# Reading the interface of a minibinder for a Bacillus PBECR4 protein

The target is a PBECR4 domain-containing protein from Bacillus, or possibly one domain of it. The binder is a helical minibinder of 72 residues.

Target sequence: MMDKDTFANLTSKPSFDQISIQLLQEYYEAYLTPYVFKYDVNLNGKHQTIELKFNRDNFCHLLGITKIAEESKNVPERLVKNYKGNRGYDGIKKGRITKKKLNLLHKSRYKDMKRKMVWFYLVHRLLQSPKAIEYKYQVNQIASVDIIFFDEIQKAFIHLGILKKKGKVPNVYVPSTFLVEPITQNTDGKKFIDGQPIISVTRHEKTLAKK

Starting binder: MSEKLRKKLKKLFKSFLKKFEKSDGGNGDKDGDDLIEEFLDKVLAFMDKNGDEDFEEIKEFFQMFMKLVKER

Backbone model:
């Protein structure tokens, strides 16, 4: 089984059989949760410094694991909490939530998760020098998103939708969605970024998250 | 699905239903949630052990359990 550092340094998309959900949790824990990612953005002609923080309770939603449970006819409503938030994260860490289990729970939504999983190794690289749009015009039924960070990497558009967190600390963002649009002969992969206001973004050196 | 496997699933269902009725599981407490998750895991294990194919009868037993849990 591949380890988290090998996964983070892959030069091409792995096969789905080479990876596990627990591997991606270990990658997320090592490469994303310890840091605050800071960016200068130019939004509507106004400069802002924003902070992006990856919390453990964001992980299951980013991979579409929560949606598998919510839409499964095999998961009672009272158990959906086991597949989201910190409880879902801990369930993955402990091996309670597996690819086999999720496939049996909802085959169609499992395919959506599968796509996200094989491209997930690129998230920390996307954060190094992302392009960005302000998400103003709804495309399909995406969850609430304020800014999409994106780039074209390895013949796909990789997207991280981020959402401004309400609270006392201004300009703190959390990840809300991870989207992949492969480029094929039938699509240029740009459906989530076409027609959206382009914003400039410059990254500061990342810093360790406070406890 | 073999008759032997069907009998095993029926016994599993009855066993968990008895445990669920003994617990205060109808209100979403920890013991009830753990029992439902444990039953789900056992059903999925049976589906996995019978190859990569899903059986409609395995799904029927699981759906029956889900209806009883929902009523509680």
């Amino acid at each position: 089984m591949m380890d988290k550092d090998t996964f983070a340094n892959l030069t091409s998309k792995p096969s789905f059989d080479q990876i596990s959900i627990q591997l991606l949790q270990e990658y997320y824990e090592a490469y994303l949760t310890p840091y605050v990612f800071k960016y200068d953005v130019n939004l509507n002609g106004k400069h802002q410094t924003i902070e992006l923080k990856f919390n453990r309770d964001n992980f299951c939603h980013l991979l579409g694991i929560t949606k598998i449970a919510e839409e499964s006819k095999n998961v009672p409503e009272r158990l959906v909490k086991n597949y989201k938030g910190n409880r879902g994260y801990d369930g993955i860490k402990k091996g309670r939530i597996t690819k086999k289990k999720l496939n049996l729970l909802h085959k169609s939504r499992y395919k959506d998760m599968k796509r996200k999983m094989v491209w997930f190794y690129l998230v920390h690289r996307l954060l190094q020098s992302p392009k960005a749009i302000e998400y103003k015009y709804q495309v399909n039924q995406i969850a609430s998103v304020d800014i999409i960070f994106f780039d074209e990497i390895q013949k796909a558009f990789i997207h991280l939708g981020i959402l401004k967190k309400k609270g006392k600390v201004p300009n703190v963002y959390v990840p809300s969605t991870f989207l992949v649009e492969p480029i094929t002969q039938n699509t240029d992969g740009k459906k989530f970024i076409d027609g959206q206001p382009i914003i400039s973004v410059t990254r500061h050196e990342k810093t360790l998250a406070k406890k | 699905m073999s008759e032997k496997l069907r009998k095993k699933l029926k016994k599993l269902f009855k066993s968990f239903l008895k445990k669920f009725e003994k617990s205060d599981g109808g209100n979403g407490d920890k013991d009830g949630d753990d029992l439902i998750e444990e039953f789900l895991d056992k059903v999925l294990a049976f589906m996995d052990k019978n190859g990569d194919e899903d059986f409609e009868e395995i799904k029927e037993f699981f759906q029956m359990f889900m209806k009883l849990v929902k009523e509680r």

The site spans two stretches of the target, K73 to Y83 and R96 to K107, where charged and polar side chains surround the nonpolar V75, P76, L79 and L104. The binder meets it mainly with helices 2 and 3. All structures and binding outcomes here come from computation, not experiment.

Each variant is built on, and compared with, the working design, meaning the best so far. Replacements are always in the binder, and every residue numbered above 72 belongs to the target.

## 1. F62L+M66V

Q: On helix 3, F62 rests against the target's N74, and M66 against P76. What does F62L+M66V do to predicted affinity?

A: It raises it, and this becomes the working design. L62 touches both N74 and L104, while V66 lies along N74, V75 and P76. The binder's Q63 and F65 also reach the target. Smaller nonpolar side chains may let the helix settle closer, though neither replacement is tested alone.

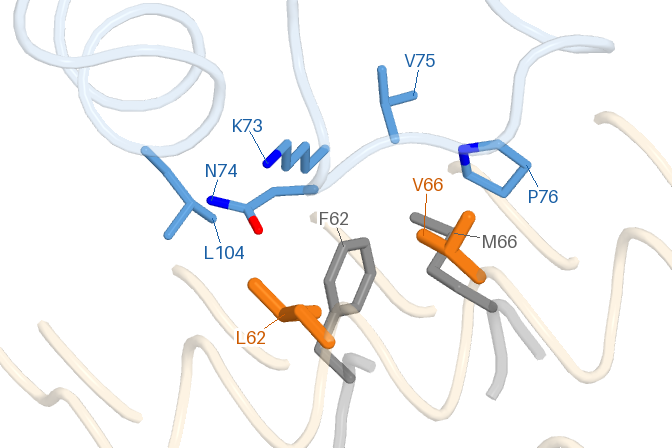
F62L+M66V near the target's K73 to P76 and L104, with old side chains gray, new ones orange and target residues blue. Throughout, dashed lines are the polar contacts of just the one model drawn; some don't hold up in repeat predictions, and the text doesn't count them.

## 2. D33Q+Q63W

Q: D33, on helix 2, forms salt bridges with R78 and K81 and touches L79. Q63 contacts K73. If we swap in D33Q+Q63W, does the modelled binder hold on any differently?

A: Yes, it loses hold badly, and no reliable bound arrangement emerges. Glutamine removes a charge that suits a basic patch, and tryptophan may crowd the target's loop. Either could contribute.

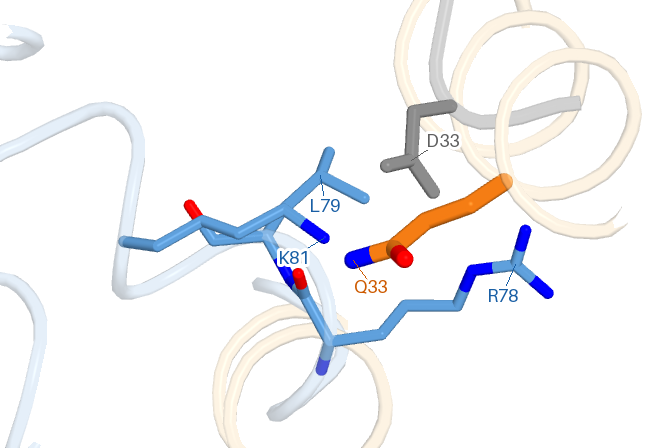
D33Q beside the target's R78, L79 and K81, with the variant laid onto the earlier design's pose.

## 3. G26N+V69I

Q: G26, on helix 1, makes a backbone hydrogen bond to R78, and V69, on helix 3, touches P76. Does G26N+V69I tend to improve or spoil predicted binding?

A: It seems to do neither, so the working design stays. I69 still touches P76, while N26 finds no lasting partner. The lost hydrogen bond appears dispensable, unless the replacements offset each other.

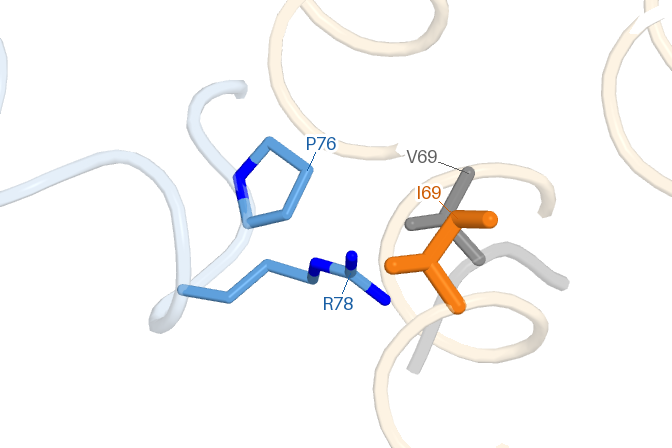
V69I with the target's P76 and R78.

## 4. L44V

Q: L44, on helix 2, lies against K100, K101 and L104. How does L44V affect computed affinity?

A: It raises it, and we keep the valine. V44 retains K101 and L104, and the binder's L40 now reaches V75. Because this replacement comes alone, it earns the credit. A shorter nonpolar side chain probably allows a closer fit.

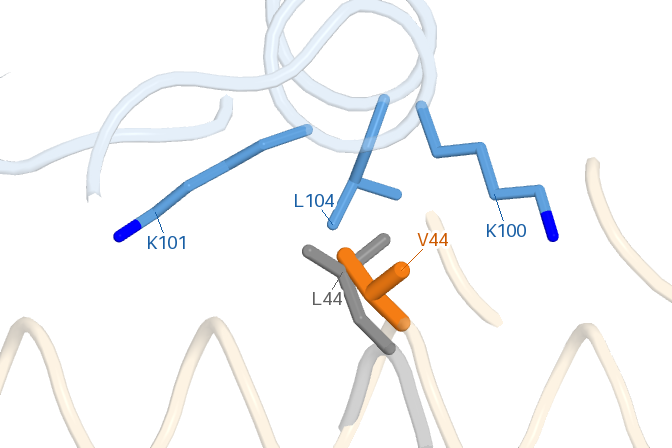
L44V with the target's K100, K101 and L104.

## 5. G32K+K59R+Q63T

Q: G32, on helix 2, only grazes R78. On helix 3, K59 grazes N74, while Q63 touches K73 and hydrogen-bonds to N74. With G32K+K59R+Q63T, does the predicted grip change?

A: Yes, it holds on better, and all three go forward. R59 hydrogen-bonds to N74 and N103 and lies against L104 and K107. T63 bonds to N74, with backbone involved as well, while K32 remains peripheral. The richer polar network plausibly outweighs losses elsewhere, including the salt bridge from D33 to K81.

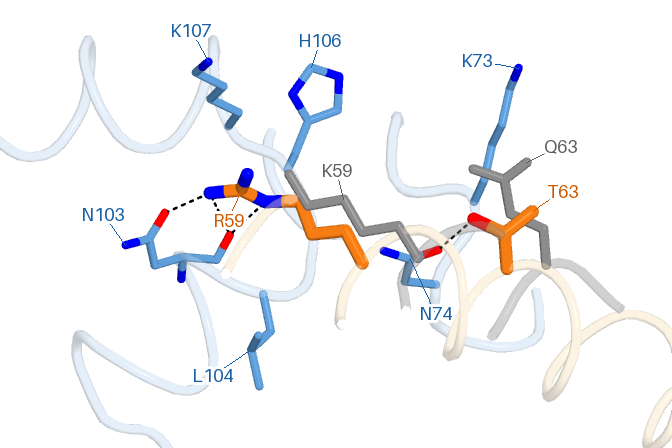
K59R and Q63T among the target's K73, N74, N103, L104, H106 and K107.

## 6. E56D+M64G+K70R+R72L

Q: E56, on helix 3, forms a salt bridge with K107. M64 and K70 on that helix, and R72 at the tail, have no regular target partner. Is E56D+M64G+K70R+R72L expected to improve or spoil binding?

A: It tends to improve it, giving a new working design. D56 keeps the bridge to K107, and R70 adds one to E77, while G64 and L72 stay out of contact. The added charge pair may explain the gain, despite R59 now sitting near the like-charged K107, but no replacement is isolated.

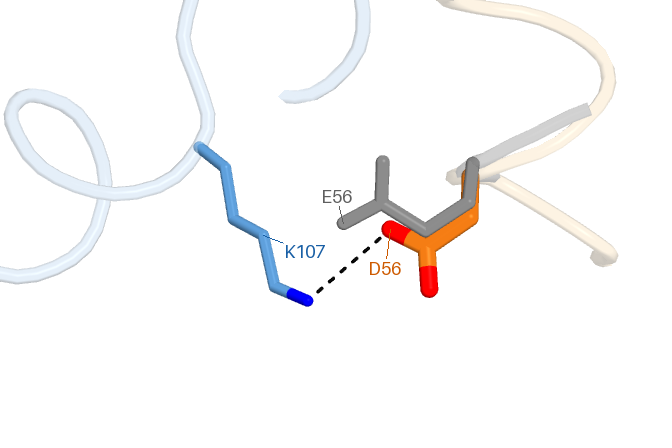
E56D beside the target's K107.

## 7. E37H+V44E+E53N

Q: E37, on helix 2, touches L79, hydrogen-bonds to N82 and Y83, and forms a salt bridge with K101. V44 rests against K100 and K101, and E53, in a loop, brushes K100. What does E37H+V44E+E53N do to modelled affinity?

A: It lowers it sharply. H37 keeps the bond to N82 and touches R96, but gives up L79, Y83 and K101. E44 bonds to T98 yet forms no salt bridge with the adjacent lysines, and N53 makes no lasting contact. Dismantling the E37 network is a likely cause, and a charge at 44 may add to the cost.

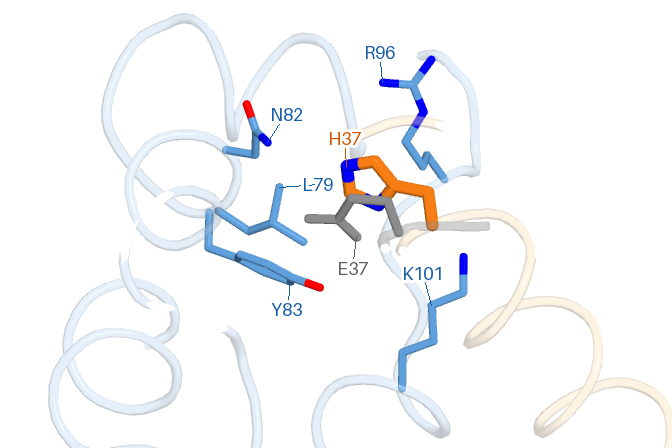
E37H with the target's L79, N82, Y83, R96 and K101.

## 8. E53N

Q: E53 makes only glancing contact with K100. If we take E53N alone, does the predicted hold change?

A: Not really, and the working design stands. N53 loses that faint contact at no apparent cost. This points to E37H, V44E or both as the source of the previous drop.

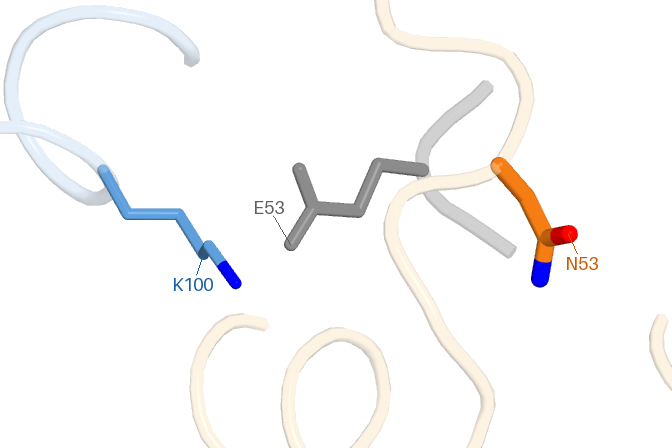
E53N near the target's K100.

## 9. I58M+T63E+V66D

Q: On helix 3, I58 touches L104, T63 hydrogen-bonds to N74, and V66 covers N74 to P76. Does I58M+T63E+V66D help or harm computed binding?

A: It tends to harm it. M58 still meets L104, but E63 keeps only the backbone bond to N74, and D66 touches K73 instead of the valine's partners. A carboxylate is probably a poor match for nonpolar V75 and P76, and thinner bonding at 63 may also matter.

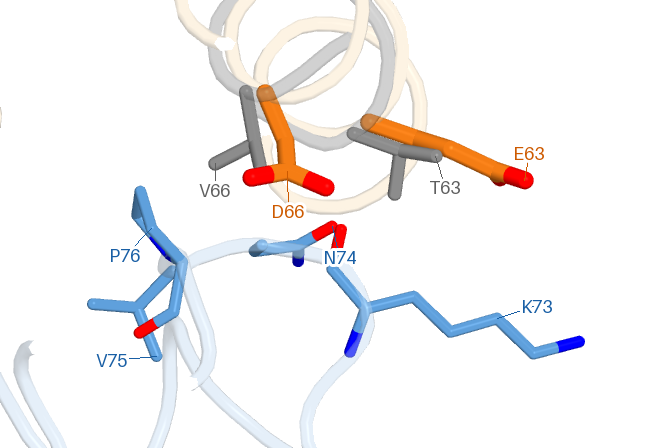
T63E and V66D along the target's K73, N74, V75 and P76.

## 10. D48E

Q: D48, on helix 2, lies against K100 and forms a salt bridge with it. What does D48E do to predicted affinity?

A: Nothing meaningful, so aspartate stays. E48 still touches K100 but loses the bridge. That pairing seems to contribute little, perhaps because water competes well for exposed charges.

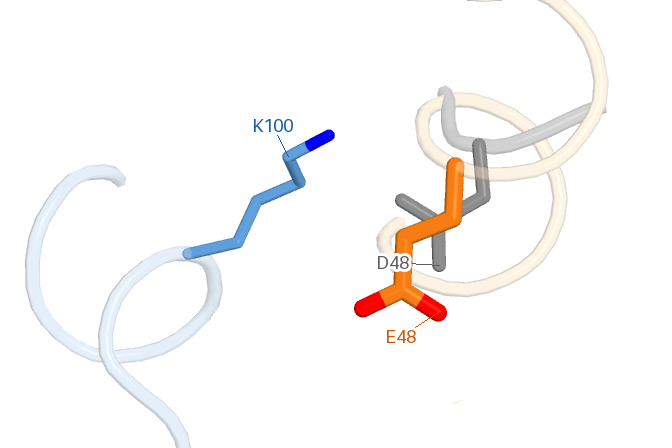
D48E beside the target's K100.

## 11. V44Q+D56W+V66Y+R70K

Q: V44 meets K100 and K101, and V66 meets N74 to P76. D56 and R70 form salt bridges with K107 and E77, respectively. Does V44Q+D56W+V66Y+R70K alter the modelled hold?

A: Yes, it weakens greatly, and the binder cannot be placed with any certainty. Both compact valines grow, and tryptophan cannot form a salt bridge with K107. Crowding and lost charge pairing are reasonable suspects, though there are no dependable contacts to check.

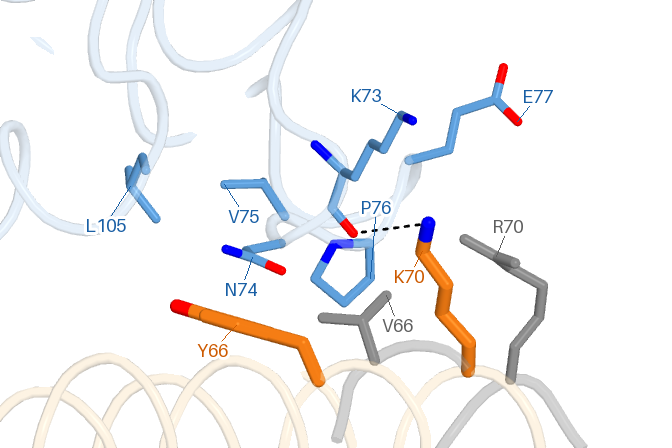
V66Y and R70K with the target's K73 to E77 and L105.

## 12. D33Q+L62T+V66W

Q: D33 pairs with R78 and touches L79, L62 spans N74 and L104, and V66 lies along N74 to P76. Would D33Q+L62T+V66W be expected to improve or spoil binding?

A: It tends to spoil it. Q33 keeps only L79, although the binder's D29 takes over the bridge to R78. T62 and W66 both hydrogen-bond to N74, but let go of L104, V75 and P76. The new bonds apparently fail to repay the lost nonpolar contact. Since Q33 permits a bound arrangement here, it may not explain variant 2 by itself.

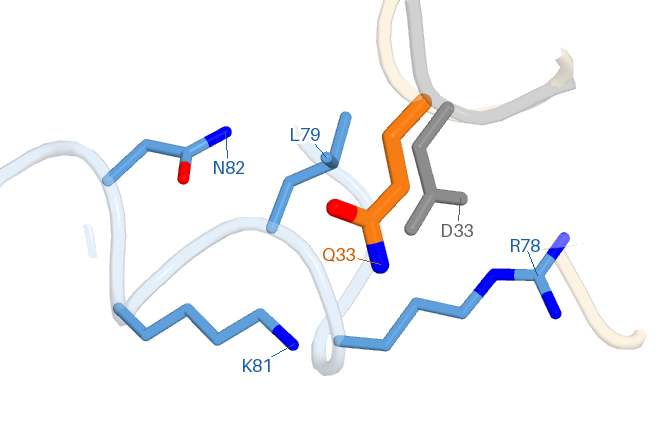
D33Q with the target's R78, L79, K81 and N82.

## 13. E37R+V66I

Q: E37 engages L79, N82, Y83 and K101, while V66 contacts N74 to P76. How does predicted affinity respond to E37R+V66I?

A: It falls steeply. R37 merely brushes L79, I66 keeps only N74, and R59 loses its backbone bond to N74. Reversing the charge beside K101 is the likelier culprit, consistent with variant 7, but the isoleucine may share the blame.

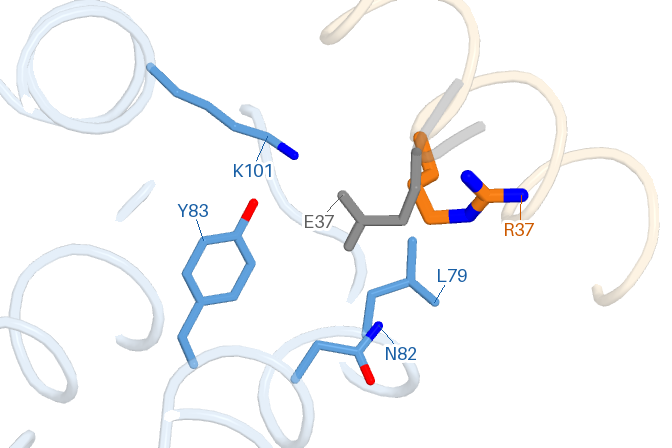
E37R with the target's L79, N82, Y83 and K101.

## 14. K32D+I36P+E53V+R59A

Q: K32 and E53 skim R78 and K100, respectively. I36, on helix 2, rests against P76 and L79, and R59 links N74 with N103, L104 and K107. If we swap in K32D+I36P+E53V+R59A, does the computed grip differ?

A: Yes, it is far weaker, with no trustworthy placement on the target. Proline tends to disrupt a helix, and alanine cannot make arginine's side-chain hydrogen bonds. Either could account for the loss.

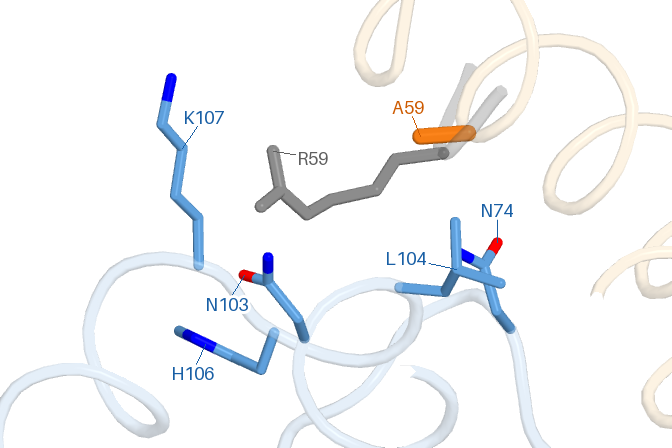
R59A with the target's N74, N103, L104, H106 and K107.

## 15. M47W+D48E+R59D+L62Q

Q: On helix 2, M47 touches L104 and D48 pairs with K100. R59 bonds to N74 and N103, and L62 spans N74 and L104. Does M47W+D48E+R59D+L62Q improve or spoil predicted binding?

A: It spoils it severely. D59 has no persistent partner, despite the basic K107 nearby. W47 only skims K100 and L104, Q62 keeps just N74, and E48 still touches K100. As D48E alone changes little, the likely causes are the vanished R59 network and poorer coverage of L104.

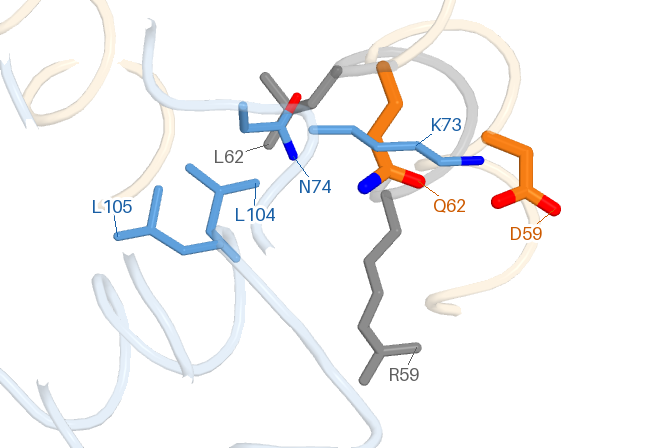
R59D and L62Q with the target's K73, N74, L104 and L105, the old binder laid onto the new pose.

## What this target wants from a binder

The best design is variant 6, which also carries the replacements from variants 1, 4 and 5. Its predicted binding is far better than the start's, and its interface is modelled with confidence.

Final binder: MSEKLRKKLKKLFKSFLKKFEKSDGGNGDKDKDDLIEEFLDKVVAFMDKNGDEDFDEIREFLTGFVKLVREL

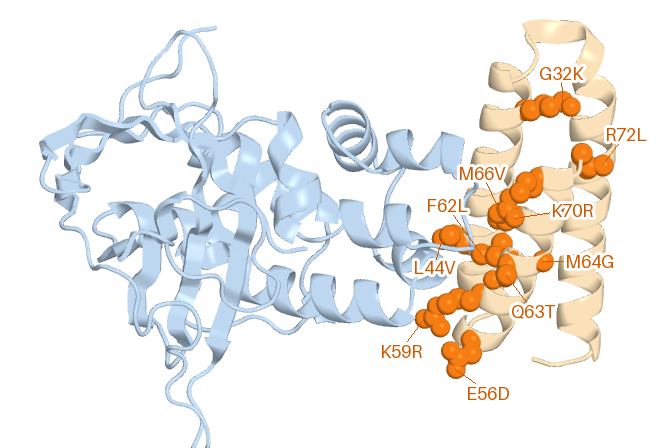
The final complex, with the target pale blue, the binder pale orange and side chains that differ from the start as orange spheres.

On helix 2, the predictions favor glutamate at 37, serving N82, Y83 and K101, and a compact valine at 44. I36 covers P76 and L79, while D33 and D41 meet R78 and K101 with opposite charges.

On helix 3, they favor arginine at 59 and threonine at 63 for hydrogen bonding to N74, with the arginine also reaching N103. Modest nonpolar side chains suit 62 and 66: leucine against L104, and valine along V75 and P76. M47, F55 and I58 help cover L104, and D56 and R70 pair with K107 and E77. Positions 26, 48, 53 and 69 tolerate the mild changes tried.

The predictions discourage removing the acid at 37 or the arginine at 59, putting polar side chains at 44 or 62, adding bulk or charge at 66, and placing proline within helix 2. These warnings all come from combined replacements, so each remains an inference.